The target was competence protein ComFB, from Bacillota.

Target sequence: MVVNYMEEIVENYLNNVLKTDKTYADTCKCSSCMDDMMAKALNNLKPYYITTKKGEIFAEYSSLETQHQAEVITEVIKAIEFVTKNKKHQ

Starting nanobody, numbered sequentially along the chain: QVQLVETGGGLVQPGGSLRLSCTASGFSDTNVIETWYRQAPGKQRELVAVIAAMGSSTNYTDSVRGRFTISRDNTKNMVYLQMNSLKPEDTAVYYCNVFMNISWGQGTQVTVSS

Here is the predicted structure of the unmutated complex.
Amino acid sequence: MVVNYMEEIVENYLNNVLKTDKTYADTCKCSSCMDDMMAKALNNLKPYYITTKKGEIFAEYSSLETQHQAEVITEVIKAIEFVTKNKKHQ
Amino acid sequence: QVQLVETGGGLVQPGGSLRLSCTASGFSDTNVIETWYRQAPGKQRELVAVIAAMGSSTNYTDSVRGRFTISRDNTKNMVYLQMNSLKPEDTAVYYCNVFMNISWGQGTQVTVSS
Repeated sequence: MVVNYMEEIVENYLNNVLKTDKTYADTCKCSSCMDDMMAKALNNLKPYYITTKKGEIFAEYSSLETQHQAEVITEVIKAIEFVTKNKKHQ
Repeated sequence: QVQLVETGGGLVQPGGSLRLSCTASGFSDTNVIETWYRQAPGKQRELVAVIAAMGSSTNYTDSVRGRFTISRDNTKNMVYLQMNSLKPEDTAVYYCNVFMNISWGQGTQVTVSS
């Protein structure tokens, strides 16, 4: 199965930030805003397509997450800021 | 409880340099991601730089890329922001933070005179 590994990484960071970081406690978390944040972050990150075996990600791909950690965090935070600045509801 | 103390701000001429420091107390672990933010008067706080756990990678917002450098000293649990080629638009209160953290420090004022 072919998947974009970046989607999984971004979703995990975004969910963790919005659940645990009080900086973003007032950020709207409705499904529309979450989709906008995901799209904004992913559009600013290069996709990384990998193959999985029965949905399993091999350990060699997890080292790529570590190498890109600061870049992914940057784009997740920028996406939250962008959606918050431009949201049209509470 | 994490306490964050930012230092190193000041008044500097355009083109000048400053080095900001961030001390985080209440952590004994260097396996955290640290960030710098800034907030100019009347503007929302914005991300400036990120350093990954253990210093494995760094990233910057576009407006500071190539001019600012984030670094850390894991033995002292300190993070630095080296700011070169400063411009008047860099004038702001600068805050450090730990990713997924609860609280903010007082910040440190950086003023670049035009």

All structures and binding effects described here were predicted by computer, and none was measured.

Trial 1 combined T35Y in the nanobody's CDR1 with A53L in CDR2, and the variant was predicted to bind more weakly. T35 had made no consistent contact, and A53 had only grazed target Q69. With the larger side chains, the nanobody could not be placed reliably. Either may have crowded its surroundings, but their effects could not be separated. The starting design remained the baseline, the best design so far.

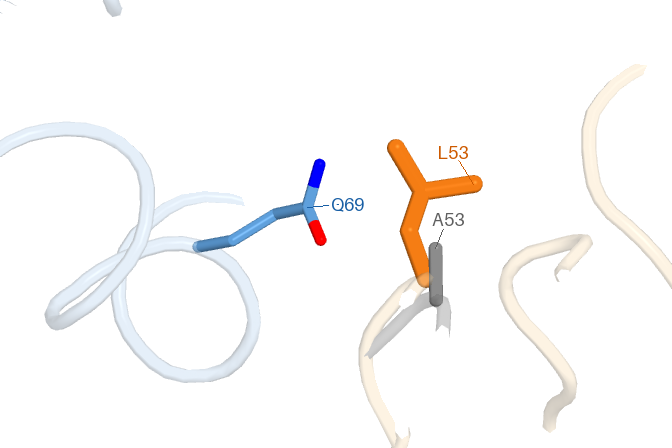
A53L near target Q69, with the variant overlaid on the earlier pose, the old side chain in gray, the new one in orange and target residues in blue. Throughout, dashed lines are the polar contacts of just the one model drawn; a bond that most other predictions lack is treated as absent in the text.

Trial 2 paired I33Q in CDR1 with S57R in CDR2, and computed binding went down. I33 had rested against target Q69 and I73, while S57 had hydrogen bonded to the backbone of target A70. The variant had no dependable pose. Glutamine may have suited the greasy I73 poorly, or arginine may have been too long for serine's place. Neither was kept.

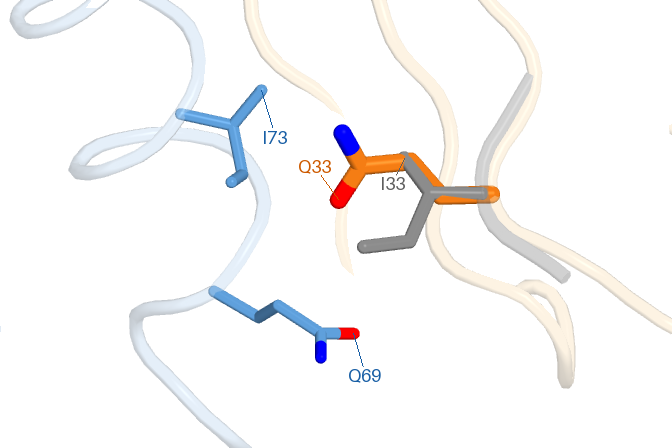
I33Q near target Q69 and I73, with the variant overlaid on the earlier pose.

Trial 3 made I33W alone, leaving predicted binding about the same. Tryptophan kept the contact with target I73 and exchanged Q69 for Y13 and V17. Elsewhere, the nanobody's F99 gained target N16 but lost Y13, its N59 left target T74, and its L47 lost a backbone hydrogen bond to target E81. The hydrophobic patch seemed to accept a large ring, with gains and losses roughly cancelling. The baseline kept isoleucine.

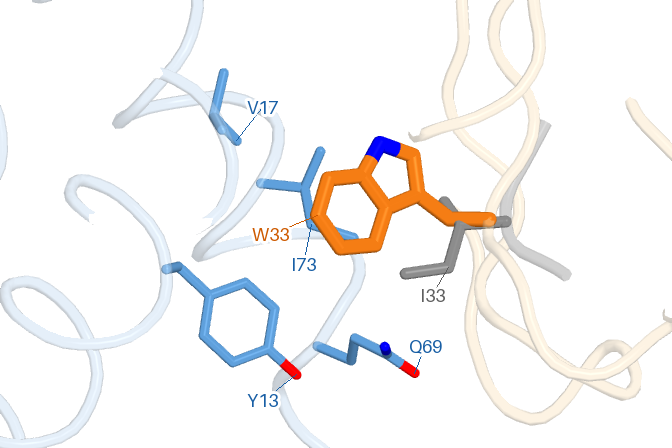
I33W with target Y13, V17, Q69 and I73.

Trial 4 introduced S57D in CDR2 and M100L in CDR3, and this design was predicted to bind more tightly. Where serine had hydrogen bonded to the backbone of target A70, aspartate reached the backbone of both Q69 and A70. A short carboxylate is a good acceptor for exposed backbone NH groups. Leucine kept methionine's contact with target N16 and added the hydrophobic V17, though the nanobody's I33 slipped off target Q69. Either substitution could have supplied the gain, and both entered the baseline.

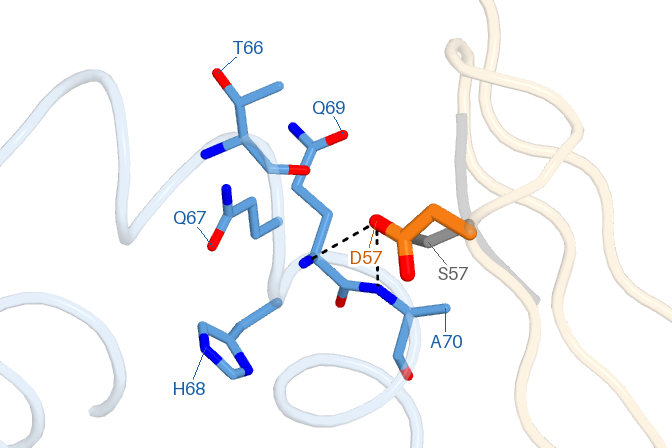
S57D beside target T66, Q67, H68, Q69 and A70.

With V50T in CDR2 and L100P in CDR3, trial 5 sent computed binding down sharply. V50 had lain against target A70 and I73, and L100 against target N16 and V17. No trustworthy pose emerged afterward. Threonine put a hydroxyl into a nonpolar contact, while proline shortened a side chain and constrained the loop, so either could have been responsible. The pair was dropped.

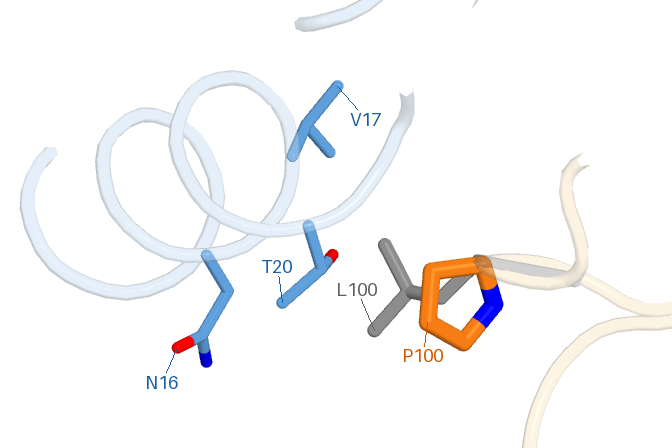
L100P near target N16, V17 and T20, with the variant overlaid on the earlier pose.

In trial 6, the CDR1 substitution E34L made computed binding go up. Neither glutamate nor leucine touched the target consistently. Farther away, the nanobody's framework residue D62 formed a salt bridge with target K78, and its F99 lost contact with target I77. These contacts did not clearly explain the gain, which may have come indirectly through the nanobody's own packing or charge. L34 was carried forward.

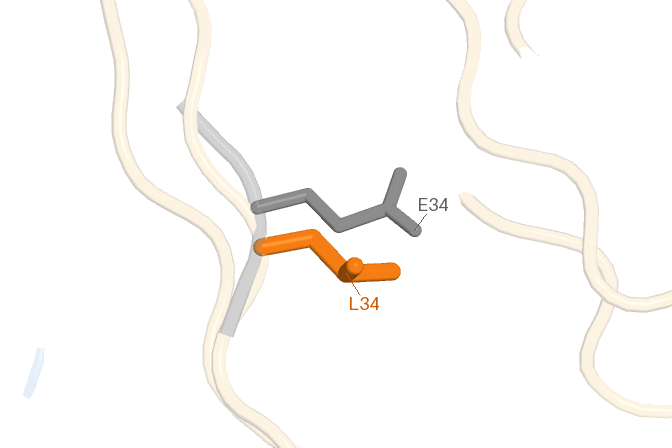
E34L, with no target residue close enough to be drawn.

Trial 7 changed neighbors in CDR2, D57H and T58I, and the result was predicted to bind much more weakly. In this baseline, D57 leaned on target H68 as well as hydrogen bonding to the backbone of Q69 and A70. Histidine gave all of that up and lay against target Q67. Position 58 only brushed target A70 with either side chain. The lost hydrogen bonds were the likelier cause, although the pairing left that unproven. The baseline stood.

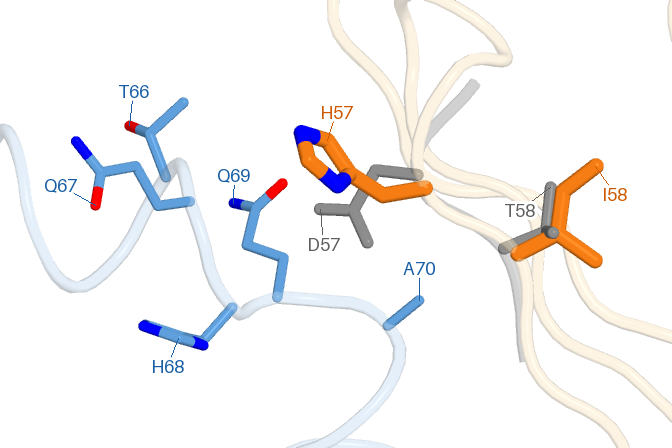
D57H and T58I beside target T66, Q67, H68, Q69 and A70.

V50R and D57I, both in CDR2, made up trial 8, and computed binding fell steeply. The model could not settle on a pose. Arginine brought a long, charged side chain to where valine had met target A70 and I73, and isoleucine had no way to reproduce aspartate's hydrogen bonds to the target backbone. Either mismatch might have been enough, and both substitutions were discarded.

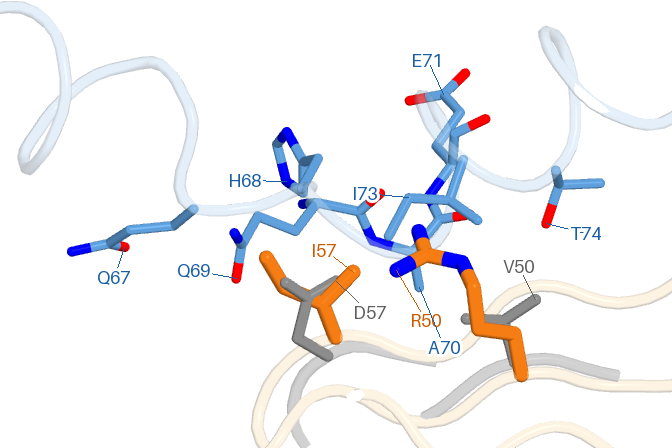
V50R and D57I near target Q67 through E71, I73 and T74, with the variant overlaid on the earlier pose.

Trial 9 tested N59Y in CDR2, which was predicted to bind far more weakly. Tyrosine touched the same target residues as asparagine: A70, E71 and T74. The losses appeared around it, as the nanobody's V50 came off target I73 and its D57 lost the hydrogen bonds to the backbone of target Q69 and A70. The bulky ring probably propped CDR2 away from the helix, showing how a residue can keep its own contacts while spoiling those of its neighbors. Asparagine stayed.

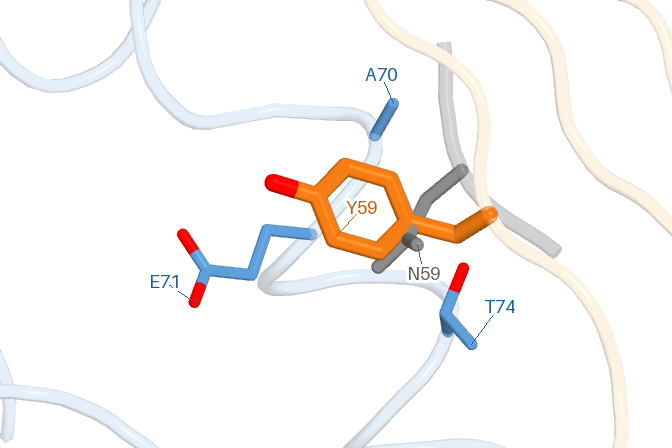
N59Y with target A70, E71 and T74.

Trial 10 returned to CDR1 with I33D, and computed binding went down a long way. Isoleucine had sat against target I73, whereas the aspartate variant had no reliable placement. Burying a charge against a hydrophobic side chain is costly. Together with the tolerated tryptophan, this suggested that position 33 needed nonpolar surface more than one exact shape. The baseline was unchanged.

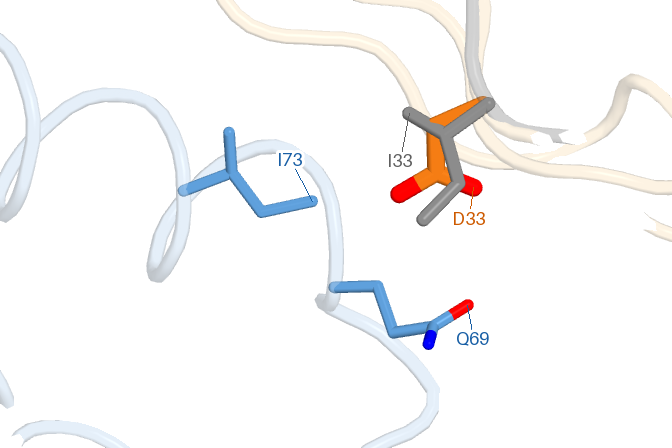
I33D near target Q69 and I73, with the variant overlaid on the earlier pose.

The variant in trial 11 carried M54T and D57L in CDR2 and was predicted to bind much more weakly. Position 54 had no lasting target contact before or after. Leucine at 57 touched target Q67, giving up aspartate's contact with H68 and its hydrogen bonds to the backbone of Q69 and A70. Leucine resembles aspartate in shape, so the missing carboxylate was the main suspect, though M54T could have contributed. Neither was retained.

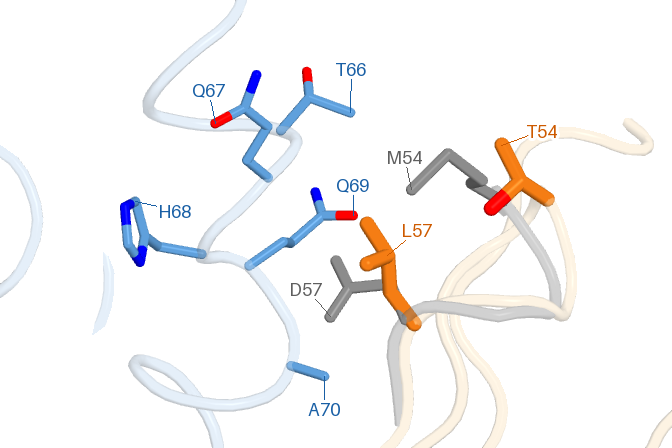
M54T and D57L, shown with target T66, Q67, H68, Q69 and A70.

Trial 12 made I102S in CDR3, and computed binding went up. Isoleucine had been resting on target T20. Serine hydrogen bonded to target D21 and the backbone of K22, and also nestled against K22. Around it, the nanobody's L100 took over target T20, its F99 regained target I77, and its framework W104 hydrogen bonded to target T23. A small hydroxyl side chain apparently suited this polar target loop and let CDR3 settle closer. This design became the baseline.

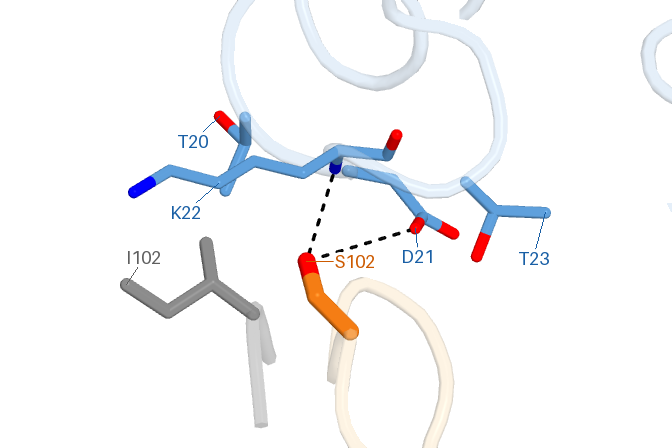
I102S with target T20, D21, K22 and T23.

For trial 13, M54G and G55S in CDR2 left computed binding essentially level. Neither position engaged the target consistently in either design, and the only addition was the nanobody's W104 leaning on target T23. This part of the loop seemed to matter little to the interface, and the substitutions were not adopted.

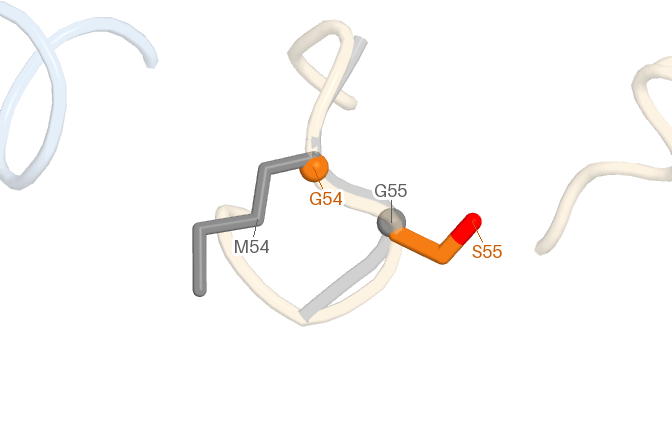
M54G and G55S, with no target residue close enough to be drawn.

Trial 14 tried F99W in CDR3, and the variant was predicted to bind about as tightly as the baseline. Phenylalanine had touched target Y13, V17, I73 and I77, and tryptophan kept all but Y13. Either aromatic ring seemed able to cover this hydrophobic patch, with no benefit from the extra size. F99 remained.

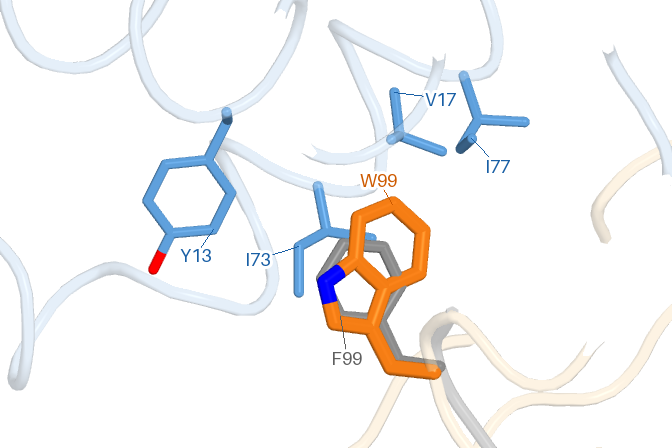
F99W with target Y13, V17, I73 and I77.

Computed binding went down in trial 15, which made S102L in CDR3. Serine's hydrogen bonds to target D21 and the K22 backbone disappeared, along with its packing against K22. Leucine only skimmed target T20, which the nanobody's L100 no longer reached. Like the original isoleucine, it offered hydrophobic bulk where the target loop appeared to favor a hydrogen bonding partner. Serine was kept.

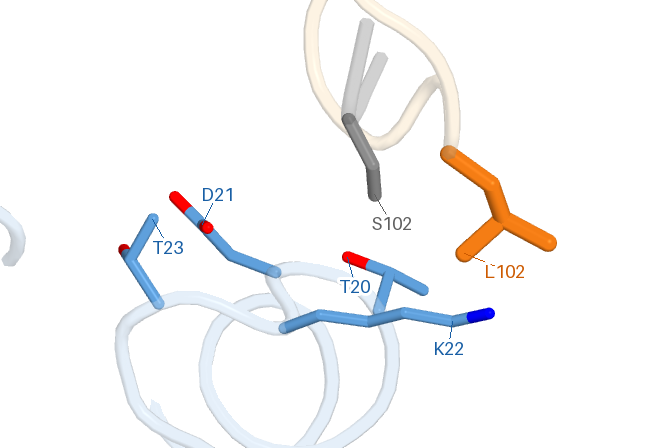
S102L with target T20, D21, K22 and T23.

Trial 16 combined I33P in CDR1 with S102P in CDR3, giving a design predicted to bind far more weakly. P33 kept target I73 and added Q69, which the nanobody's A52 also touched and its A53 reached through a backbone hydrogen bond. P102, however, lost serine's bonds to target D21 and K22 and only grazed T20. The nanobody's F99, L100 and W104 also let go of target I77, T20 and T23, respectively. The losses clustered around CDR3, pointing to S102P, though neither proline was tested alone. Both were left out.

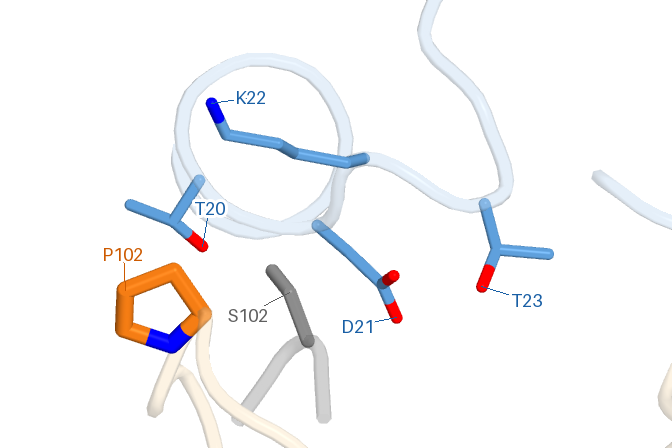
S102P with target T20, D21, K22 and T23.

The best design overall came from trial 12 and carried E34L, S57D, M100L and I102S. It was predicted to bind much more tightly than the starting nanobody, with a confidently modelled interface.

Final sequence: QVQLVETGGGLVQPGGSLRLSCTASGFSDTNVILTWYRQAPGKQRELVAVIAAMGSDTNYTDSVRGRFTISRDNTKNMVYLQMNSLKPEDTAVYYCNVFLNSSWGQGTQVTVSS

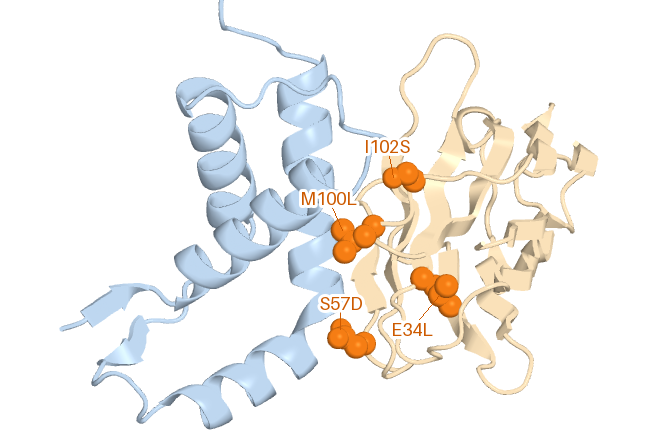
The final complex, with the target in pale blue, the nanobody in pale orange and side chains that differ from the start as orange spheres.

For ComFB, the predictions favored nonpolar cover over the target's helices, with short polar side chains at the edges. An aromatic residue at nanobody position 99 covered target V17, I73 and I77, supported by I33 and V50 on target I73, Y37 and L47 on target I77, and L100 along target N16, V17 and T20. At one edge, the models favored aspartate at 57 for the backbone of target Q69 and A70, with a compact asparagine at 59 nearby. At the other, they favored serine at 102 for target D21 and K22. The framework added hydrogen bonds from Q44 and L47 to target E81 and from W104 to target T23, plus a salt bridge from D62 to target K78. Leucine at 34 was favored without touching the target.

The clearest things to avoid, according to the predictions, were a negative charge at 33, a bulky ring at 59 and large hydrophobic side chains at 102. Polar residues at 50, larger residues at 57 and prolines in CDR3 also accompanied weaker computed binding, but each was tested only alongside another substitution.